Nanobody design against a GST N-terminal domain

How can one binder satisfy a greasy helix, an exposed strand of backbone and a patch of mixed charge? That is the problem posed by this site on a GST N-terminal domain-containing protein from the Parcubacteria group. All structures and binding effects here come from computer prediction, not measurement.

Target: MLTLYLQPFCHYCERVLRFISEHELSVHTKDISREASVATELIALGGKRQVPYLIDETAGVSMYESADIIEYLKTHYVH

Starting nanobody: EVQLVESGGGLVQAGGSLRLSCAASGFTIPPDIMYWYRQAPGKEREWVAAISLGGDTYYADSVKGRFTISRDNSKNTVYLQMNSLKPEDTAVYYCNVGFRLTRTVMRHYWGQGTQVTVSS

Predicted complex (target, then binder):
Amino acid sequence: MLTLYLQPFCHYCERVLRFISEHELSVHTKDISREASVATELIALGGKRQVPYLIDETAGVSMYESADIIEYLKTHYVH
Amino acid sequence: EVQLVESGGGLVQAGGSLRLSCAASGFTIPPDIMYWYRQAPGKEREWVAAISLGGDTYYADSVKGRFTISRDNSKNTVYLQMNSLKPEDTAVYYCNVGFRLTRTVMRHYWGQGTQVTVSS
Repeated sequence: MLTLYLQPFCHYCERVLRFISEHELSVHTKDISREASVATELIALGGKRQVPYLIDETAGVSMYESADIIEYLKTHYVH
Repeated sequence: EVQLVESGGGLVQAGGSLRLSCAASGFTIPPDIMYWYRQAPGKEREWVAAISLGGDTYYADSVKGRFTISRDNSKNTVYLQMNSLKPEDTAVYYCNVGFRLTRTVMRHYWGQGTQVTVSS
């Protein structure tokens, strides 16, 4: 299961979302601006309040940076 | 091989306390961060608490003030002290450890889980 932490008006988040849409990937999203608890969860998971942040629960990895996220998704989920 | 074994779960009355432990093995460096998650029947797994290698602690709002996360780096063990337990705390509790692979990427490992049941 893939989860992407994001927020509105985030250009880097939009780049990842566009890639997801273009390749019809199934990704659960969490908006850190909707609840304070989601932002706290992100900080605990990644060490800082920064989006986009991807979790691949099945593969057991997580990562920051839209470029790294897109390359990861491309390599592992787009063939 | 990294292995995580949770223990300390069980049945407890509302208002009671339990202490969960998670012993982690199969690595030579301590995890950069250790977590507790829980999953109630029919619900998605949710984050509960985290503790960094430096000792910083983080809690979900639903458990803040009642639960305390701690770690013993000499034993590679993370603990969750759960006080003032409520029926809504009933879940399978999972530990997770994270190792930083690069500046942006972490590797995670999951335990098998331990059942906590809080009766009213």

Residues are numbered sequentially along each chain, not by an antibody scheme. Every change is in the binder, and each mutant is made from and compared with the baseline, the best design so far.

(1) What does H108W do? In CDR3, H108 pairs backbones with target G60, rests against G60 and V61, and hydrogen-bonds to S62. Predicted affinity is far lower, and the model cannot place the binder reliably. Tryptophan may be too bulky to take over histidine's role here.

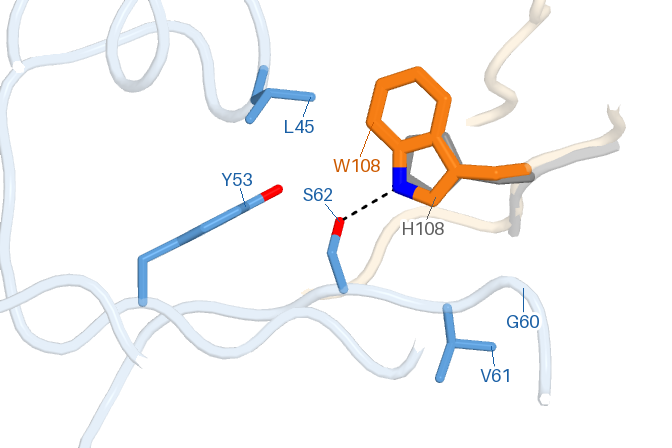
H108W near target G60, V61 and S62, with the old side chain gray, the new one orange and target residues blue. These views use one predicted model apiece and draw its polar contacts as dashes; only those that persist from model to model count as bonds in the text.

(2) How does T104W fare? T104, also in CDR3, pairs backbones with target Y64, touches Y64 and E65, and hydrogen-bonds to D68. The modelled interface deteriorates sharply, leaving the binder's position uncertain. Losing the hydroxyl beside an acidic patch may contribute.

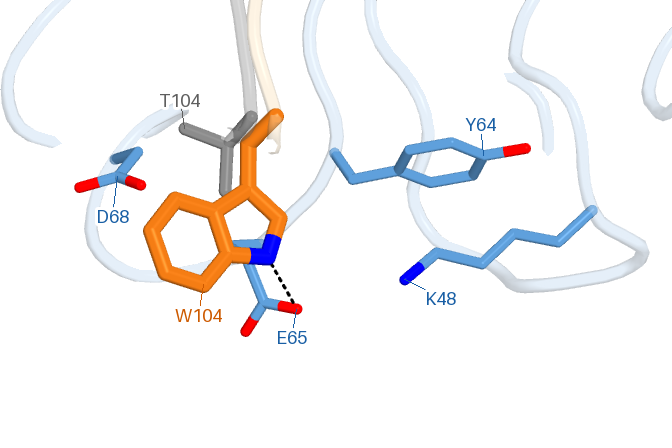
T104W near target K48, Y64, E65 and D68.

(3) What about A50I, T104V and R107T together? A50 in CDR2 grazes target A44, T104 bonds to Y64 and D68, and R107 in CDR3 hydrogen-bonds to the backbone of target A59. The mutant scores below the baseline. With no dependable geometry, the loss cannot be assigned to one change.

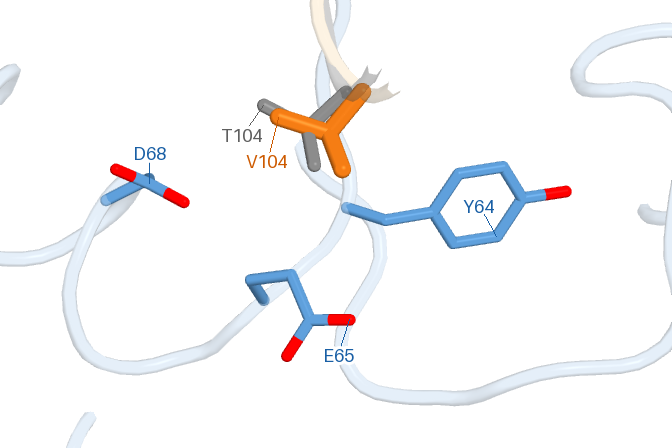
T104V near target Y64, E65 and D68.

(4) What follows from T104L, V105L and R107Y? V105 brushes target S62 and M63, while T104 and R107 bond to target D68 and A59 respectively. The combination is predicted to destabilize the complex greatly. No clear arrangement emerges, though removing polar partners along CDR3 is a possible cause.

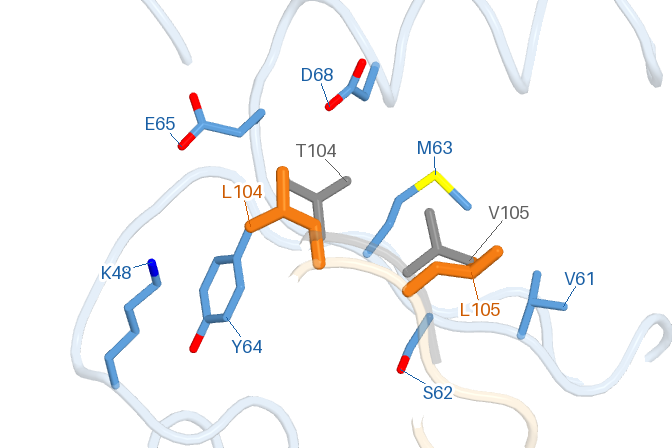
T104L and V105L near target S62, M63, Y64 and D68.

(5) Does M106Y make a difference? M106 in CDR3 pairs backbones with target S62. Predicted affinity is essentially unchanged, so the baseline stays. Tyrosine keeps that pairing and adds a hydrogen bond to the backbone of target L45, apparently without net benefit.

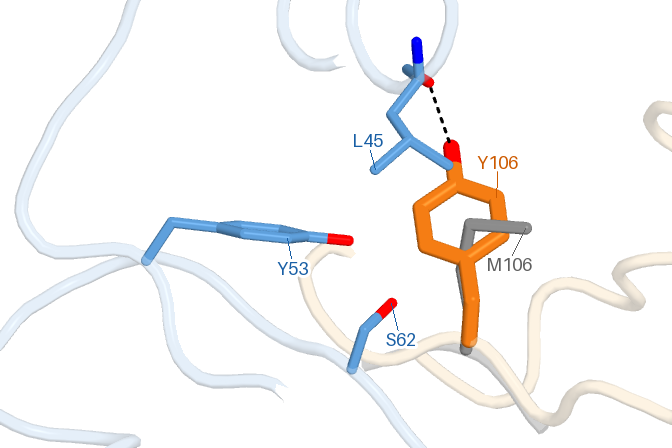
M106Y near target L45, Y53 and S62.

(6) And M106Y with R107W and H108Q? The original residues run along the target strand, bonding to A59, G60 and S62. This mutant scores far below the baseline and has no trustworthy placement. Since M106Y alone is neutral, suspicion falls on the other changes or their combination.

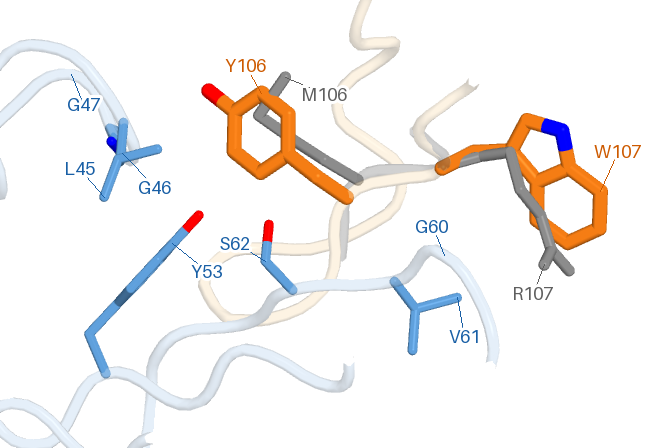
R107W and M106Y, laid onto the earlier design's pose, near target L45, G60, V61 and S62.

(7) What happens with I33F? I33 in CDR1 sits against A44 on the target helix. The modelled interface improves, and F33 enters the baseline. The ring only skims target A44 and G47, so the contacts do not explain the gain.

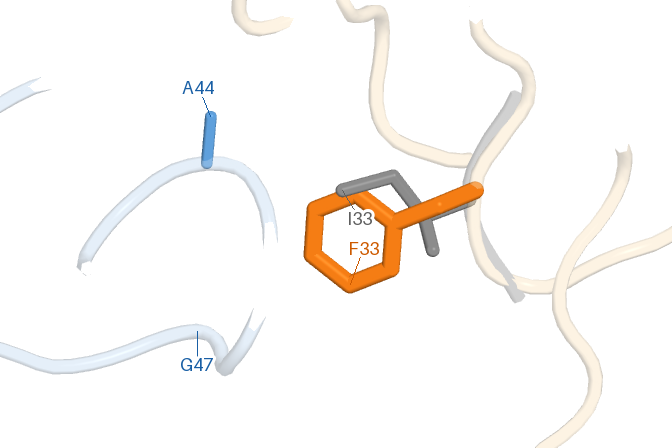
I33F near target A44 and G47.

(8) What is the effect of T104D? Threonine lies against target Y64 and E65 and bonds to D68. Predicted affinity is lower. Aspartate keeps the backbone pairing and forms a salt bridge with target K48, but loses the D68 bond and puts negative charge near E65 and D68. In this background, those costs may outweigh the bridge.

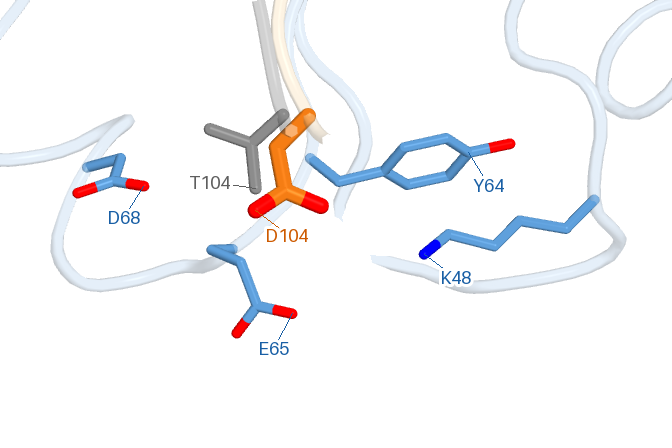
T104D near target K48, Y64, E65 and D68.

(9) How do Y58I, R107P and H108L combine? Y58 in CDR2 covers target I43 and A44, while R107 and H108 engage target A59 through S62. The modelled interface deteriorates severely, with no reliable docking. Proline could distort the strand and leucine lacks histidine's polar ring, but neither is tested alone.

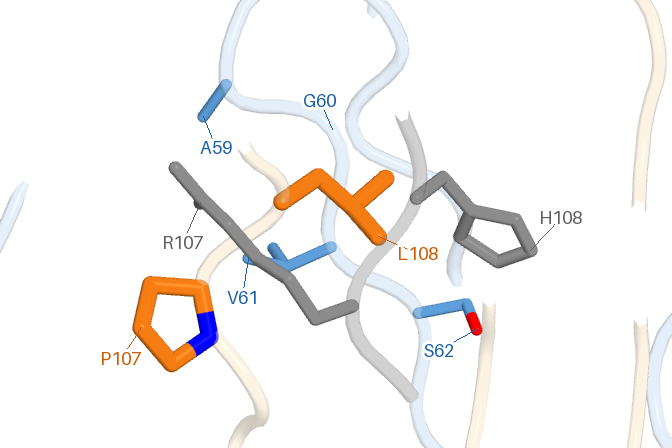
H108L and R107P near target A59, G60, V61 and S62.

(10) What comes of F33D, Y35W and R103A? In CDR1, F33 skims target A44 and G47, and Y35 touches L45 and bonds to the backbone of A44 and L45. R103 in CDR3 lies near the like-charged target K48. Predicted affinity is much lower and the placement uncertain. Charge and bulk beside the helix may outweigh any relief from repulsion.

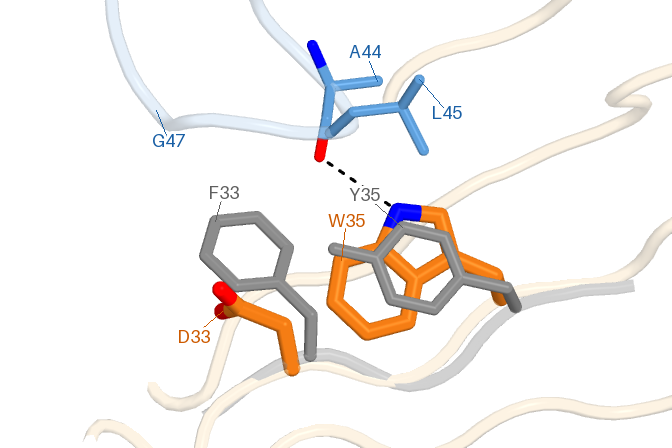
Y35W and F33D near target A44, L45 and G47.

(11) Does G98A matter? G98 in CDR3 makes no lasting contact with the target. The mutant scores level with the baseline and is not kept. Alanine makes none either. Elsewhere, binder W47 gains contact with target L45 while binder D61 leaves target S37.

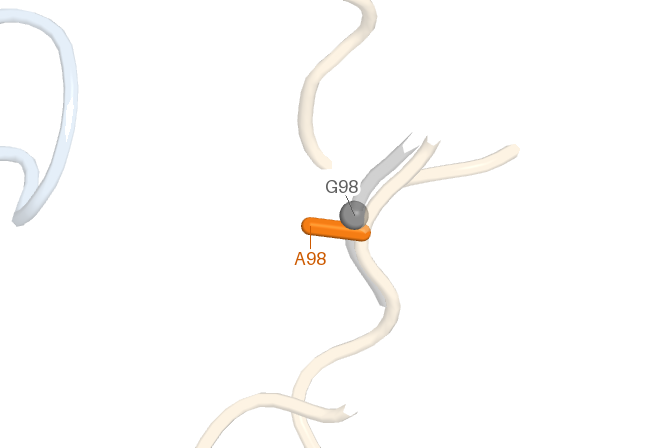
G98A, with no target residue close enough to draw.

(12) What of T104W, V105L and H108S? T104 engages target Y64, E65 and D68, V105 now rests on M63, and H108 spans G60 to S62. The mutant is predicted to destabilize the complex. Backbone pairing survives, so W104 can be accommodated, and L105 still meets M63. The bonds to D68 and S62 and the packing against V61 disappear, plausibly explaining the drop.

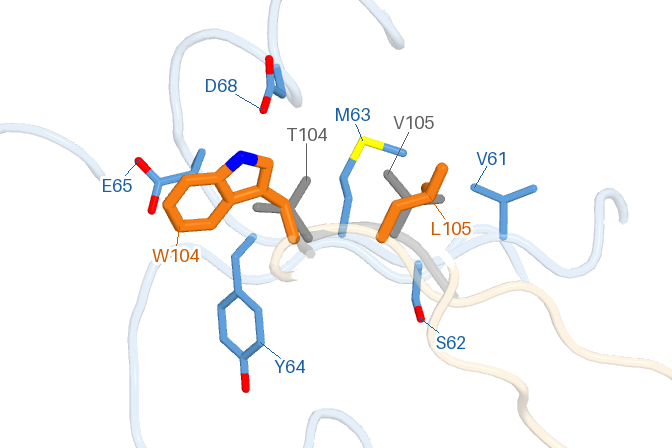
T104W and V105L near target M63, Y64, E65 and D68.

(13) Where do Y35R, T104Q and R107F lead? Y35 bonds to the backbone of target A44 and L45, T104 to D68, and R107 to the backbone of A59. The mutant scores below the baseline. R35 preserves tyrosine's contacts, but Q104 loses D68, and F107 leans on target V61 without the A59 bond. The added packing may not repay those losses.

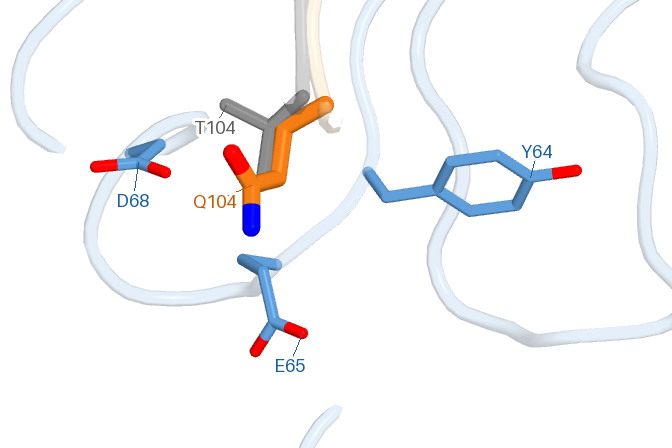
T104Q near target Y64, E65 and D68.

(14) What results from F33V, Y35A and T104N? F33 grazes target A44 and G47, Y35 holds A44 and L45, and T104 contacts Y64, E65 and D68. Predicted affinity is higher, making this the baseline. V33 touches the helix lightly, A35 loses contact, and N104 keeps only the backbone pairing. Binder Y37 and Y58 newly meet target L45 and T40 respectively, so repacking may compensate.

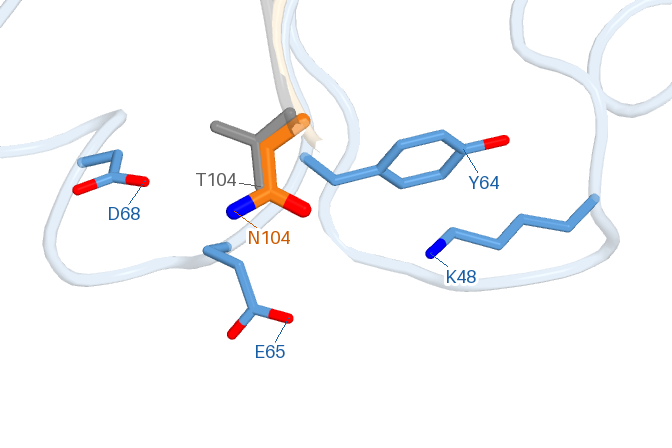
T104N near target K48, Y64, E65 and D68.

(15) What if V33F and A35Y restore the aromatics, alongside M106L? V33 brushes target A44 and L45, A35 has no steady partner, and M106 pairs with S62. The changes are predicted to stabilize the complex and are all kept. F33 lies against target G46 and G47, Y35 regains L45, and L106 retains the pairing. Binder W47, A50 and V105 gain contacts as those of Y37, Y58 and R100 recede. Better helix coverage may help, though no change is isolated.

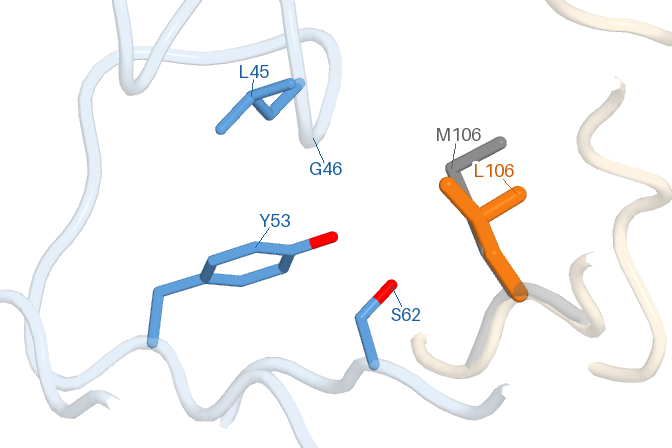
M106L near target L45, G46, Y53 and S62.

(16) How does Y58F compare? Y58 lies over target I43 and A44. Predicted affinity holds steady, and the baseline keeps tyrosine. Phenylalanine makes the same contacts, suggesting that the hydroxyl contributes little.

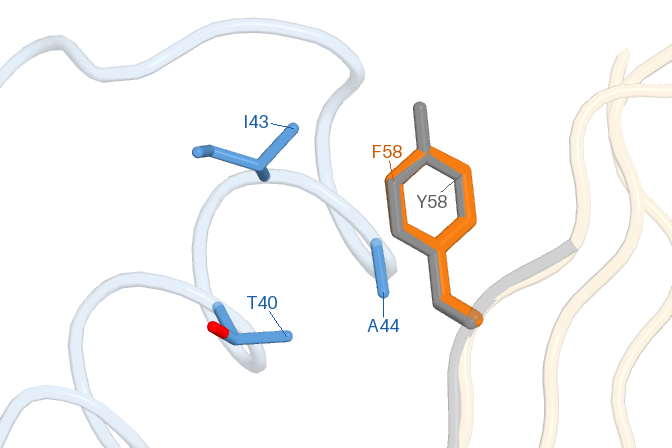
Y58F near target T40, I43 and A44.

(17) What do Y59N, R100K and N104D bring? Y59 in CDR2 grazes target T40, R100 in CDR3 grazes G46, and N104 now bonds to both Y64 and D68. The modelled interface improves, and all three join the baseline. N59 and K100 have no steady contacts, while D104 bridges to target K48 and remains near E65 and D68. Aspartate makes the same contacts in mutant 8, which scores below its baseline, so the bridge alone cannot explain this gain.

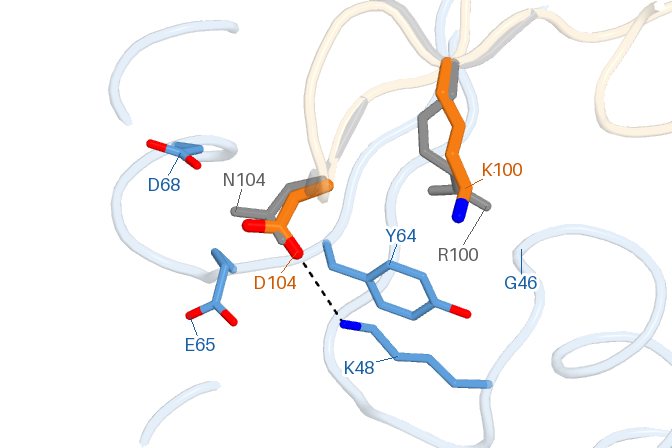
N104D and R100K near target G46, K48, Y64, E65 and D68.

(18) What does L106W do? L106 pairs backbones with target S62. Predicted affinity is far lower, with no dependable placement. Methionine, leucine and tyrosine are all tolerated here, so the broader double ring may exceed the available space.

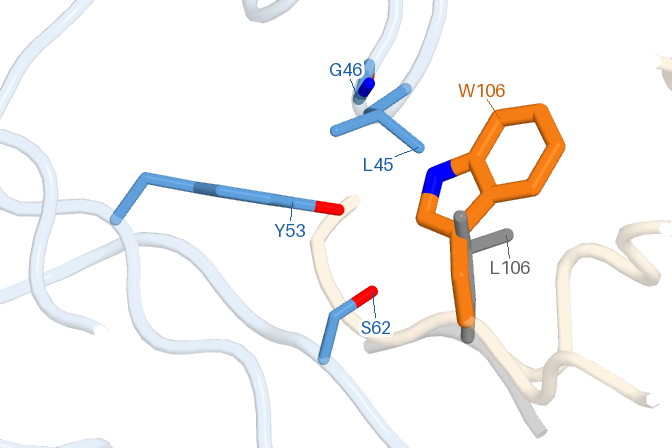
L106W near target L45, G46, Y53 and S62.

The best design is mutant 17, which scores far above the start and has a confidently modelled interface. It carries I33F, Y59N, R100K, T104D and M106L.

Final nanobody: EVQLVESGGGLVQAGGSLRLSCAASGFTIPPDFMYWYRQAPGKEREWVAAISLGGDTYNADSVKGRFTISRDNSKNTVYLQMNSLKPEDTAVYYCNVGFKLTRDVLRHYWGQGTQVTVSS

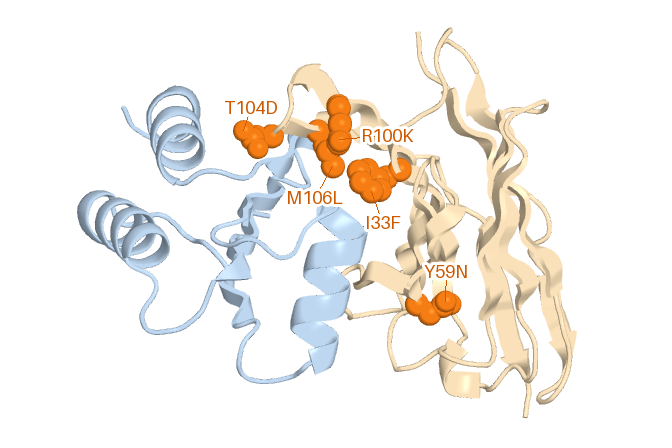
The final complex, with the target pale blue, the binder pale orange and side chains that differ from the start as orange spheres.

What does this target want? The predictions favor a CDR3 whose positions 104, 106 and 108 pair backbones with target Y64, S62 and G60. Keep binder H108 and R107 for their polar contacts, although R107 is never changed alone. Position 106 suits leucine, methionine or tyrosine. Position 104 suits a small polar residue, with aspartate's value depending on the rest of the design.

Against the target helix, the predictions favor aromatics: binder F33, Y35, W47 and either tyrosine or phenylalanine at 58, though Y35 can be lost when other changes accompany it. Framework R45 also retains its salt bridge to target E57. Avoid tryptophan at binder 104, 106 and 108, and be wary of replacing several polar CDR3 residues at once.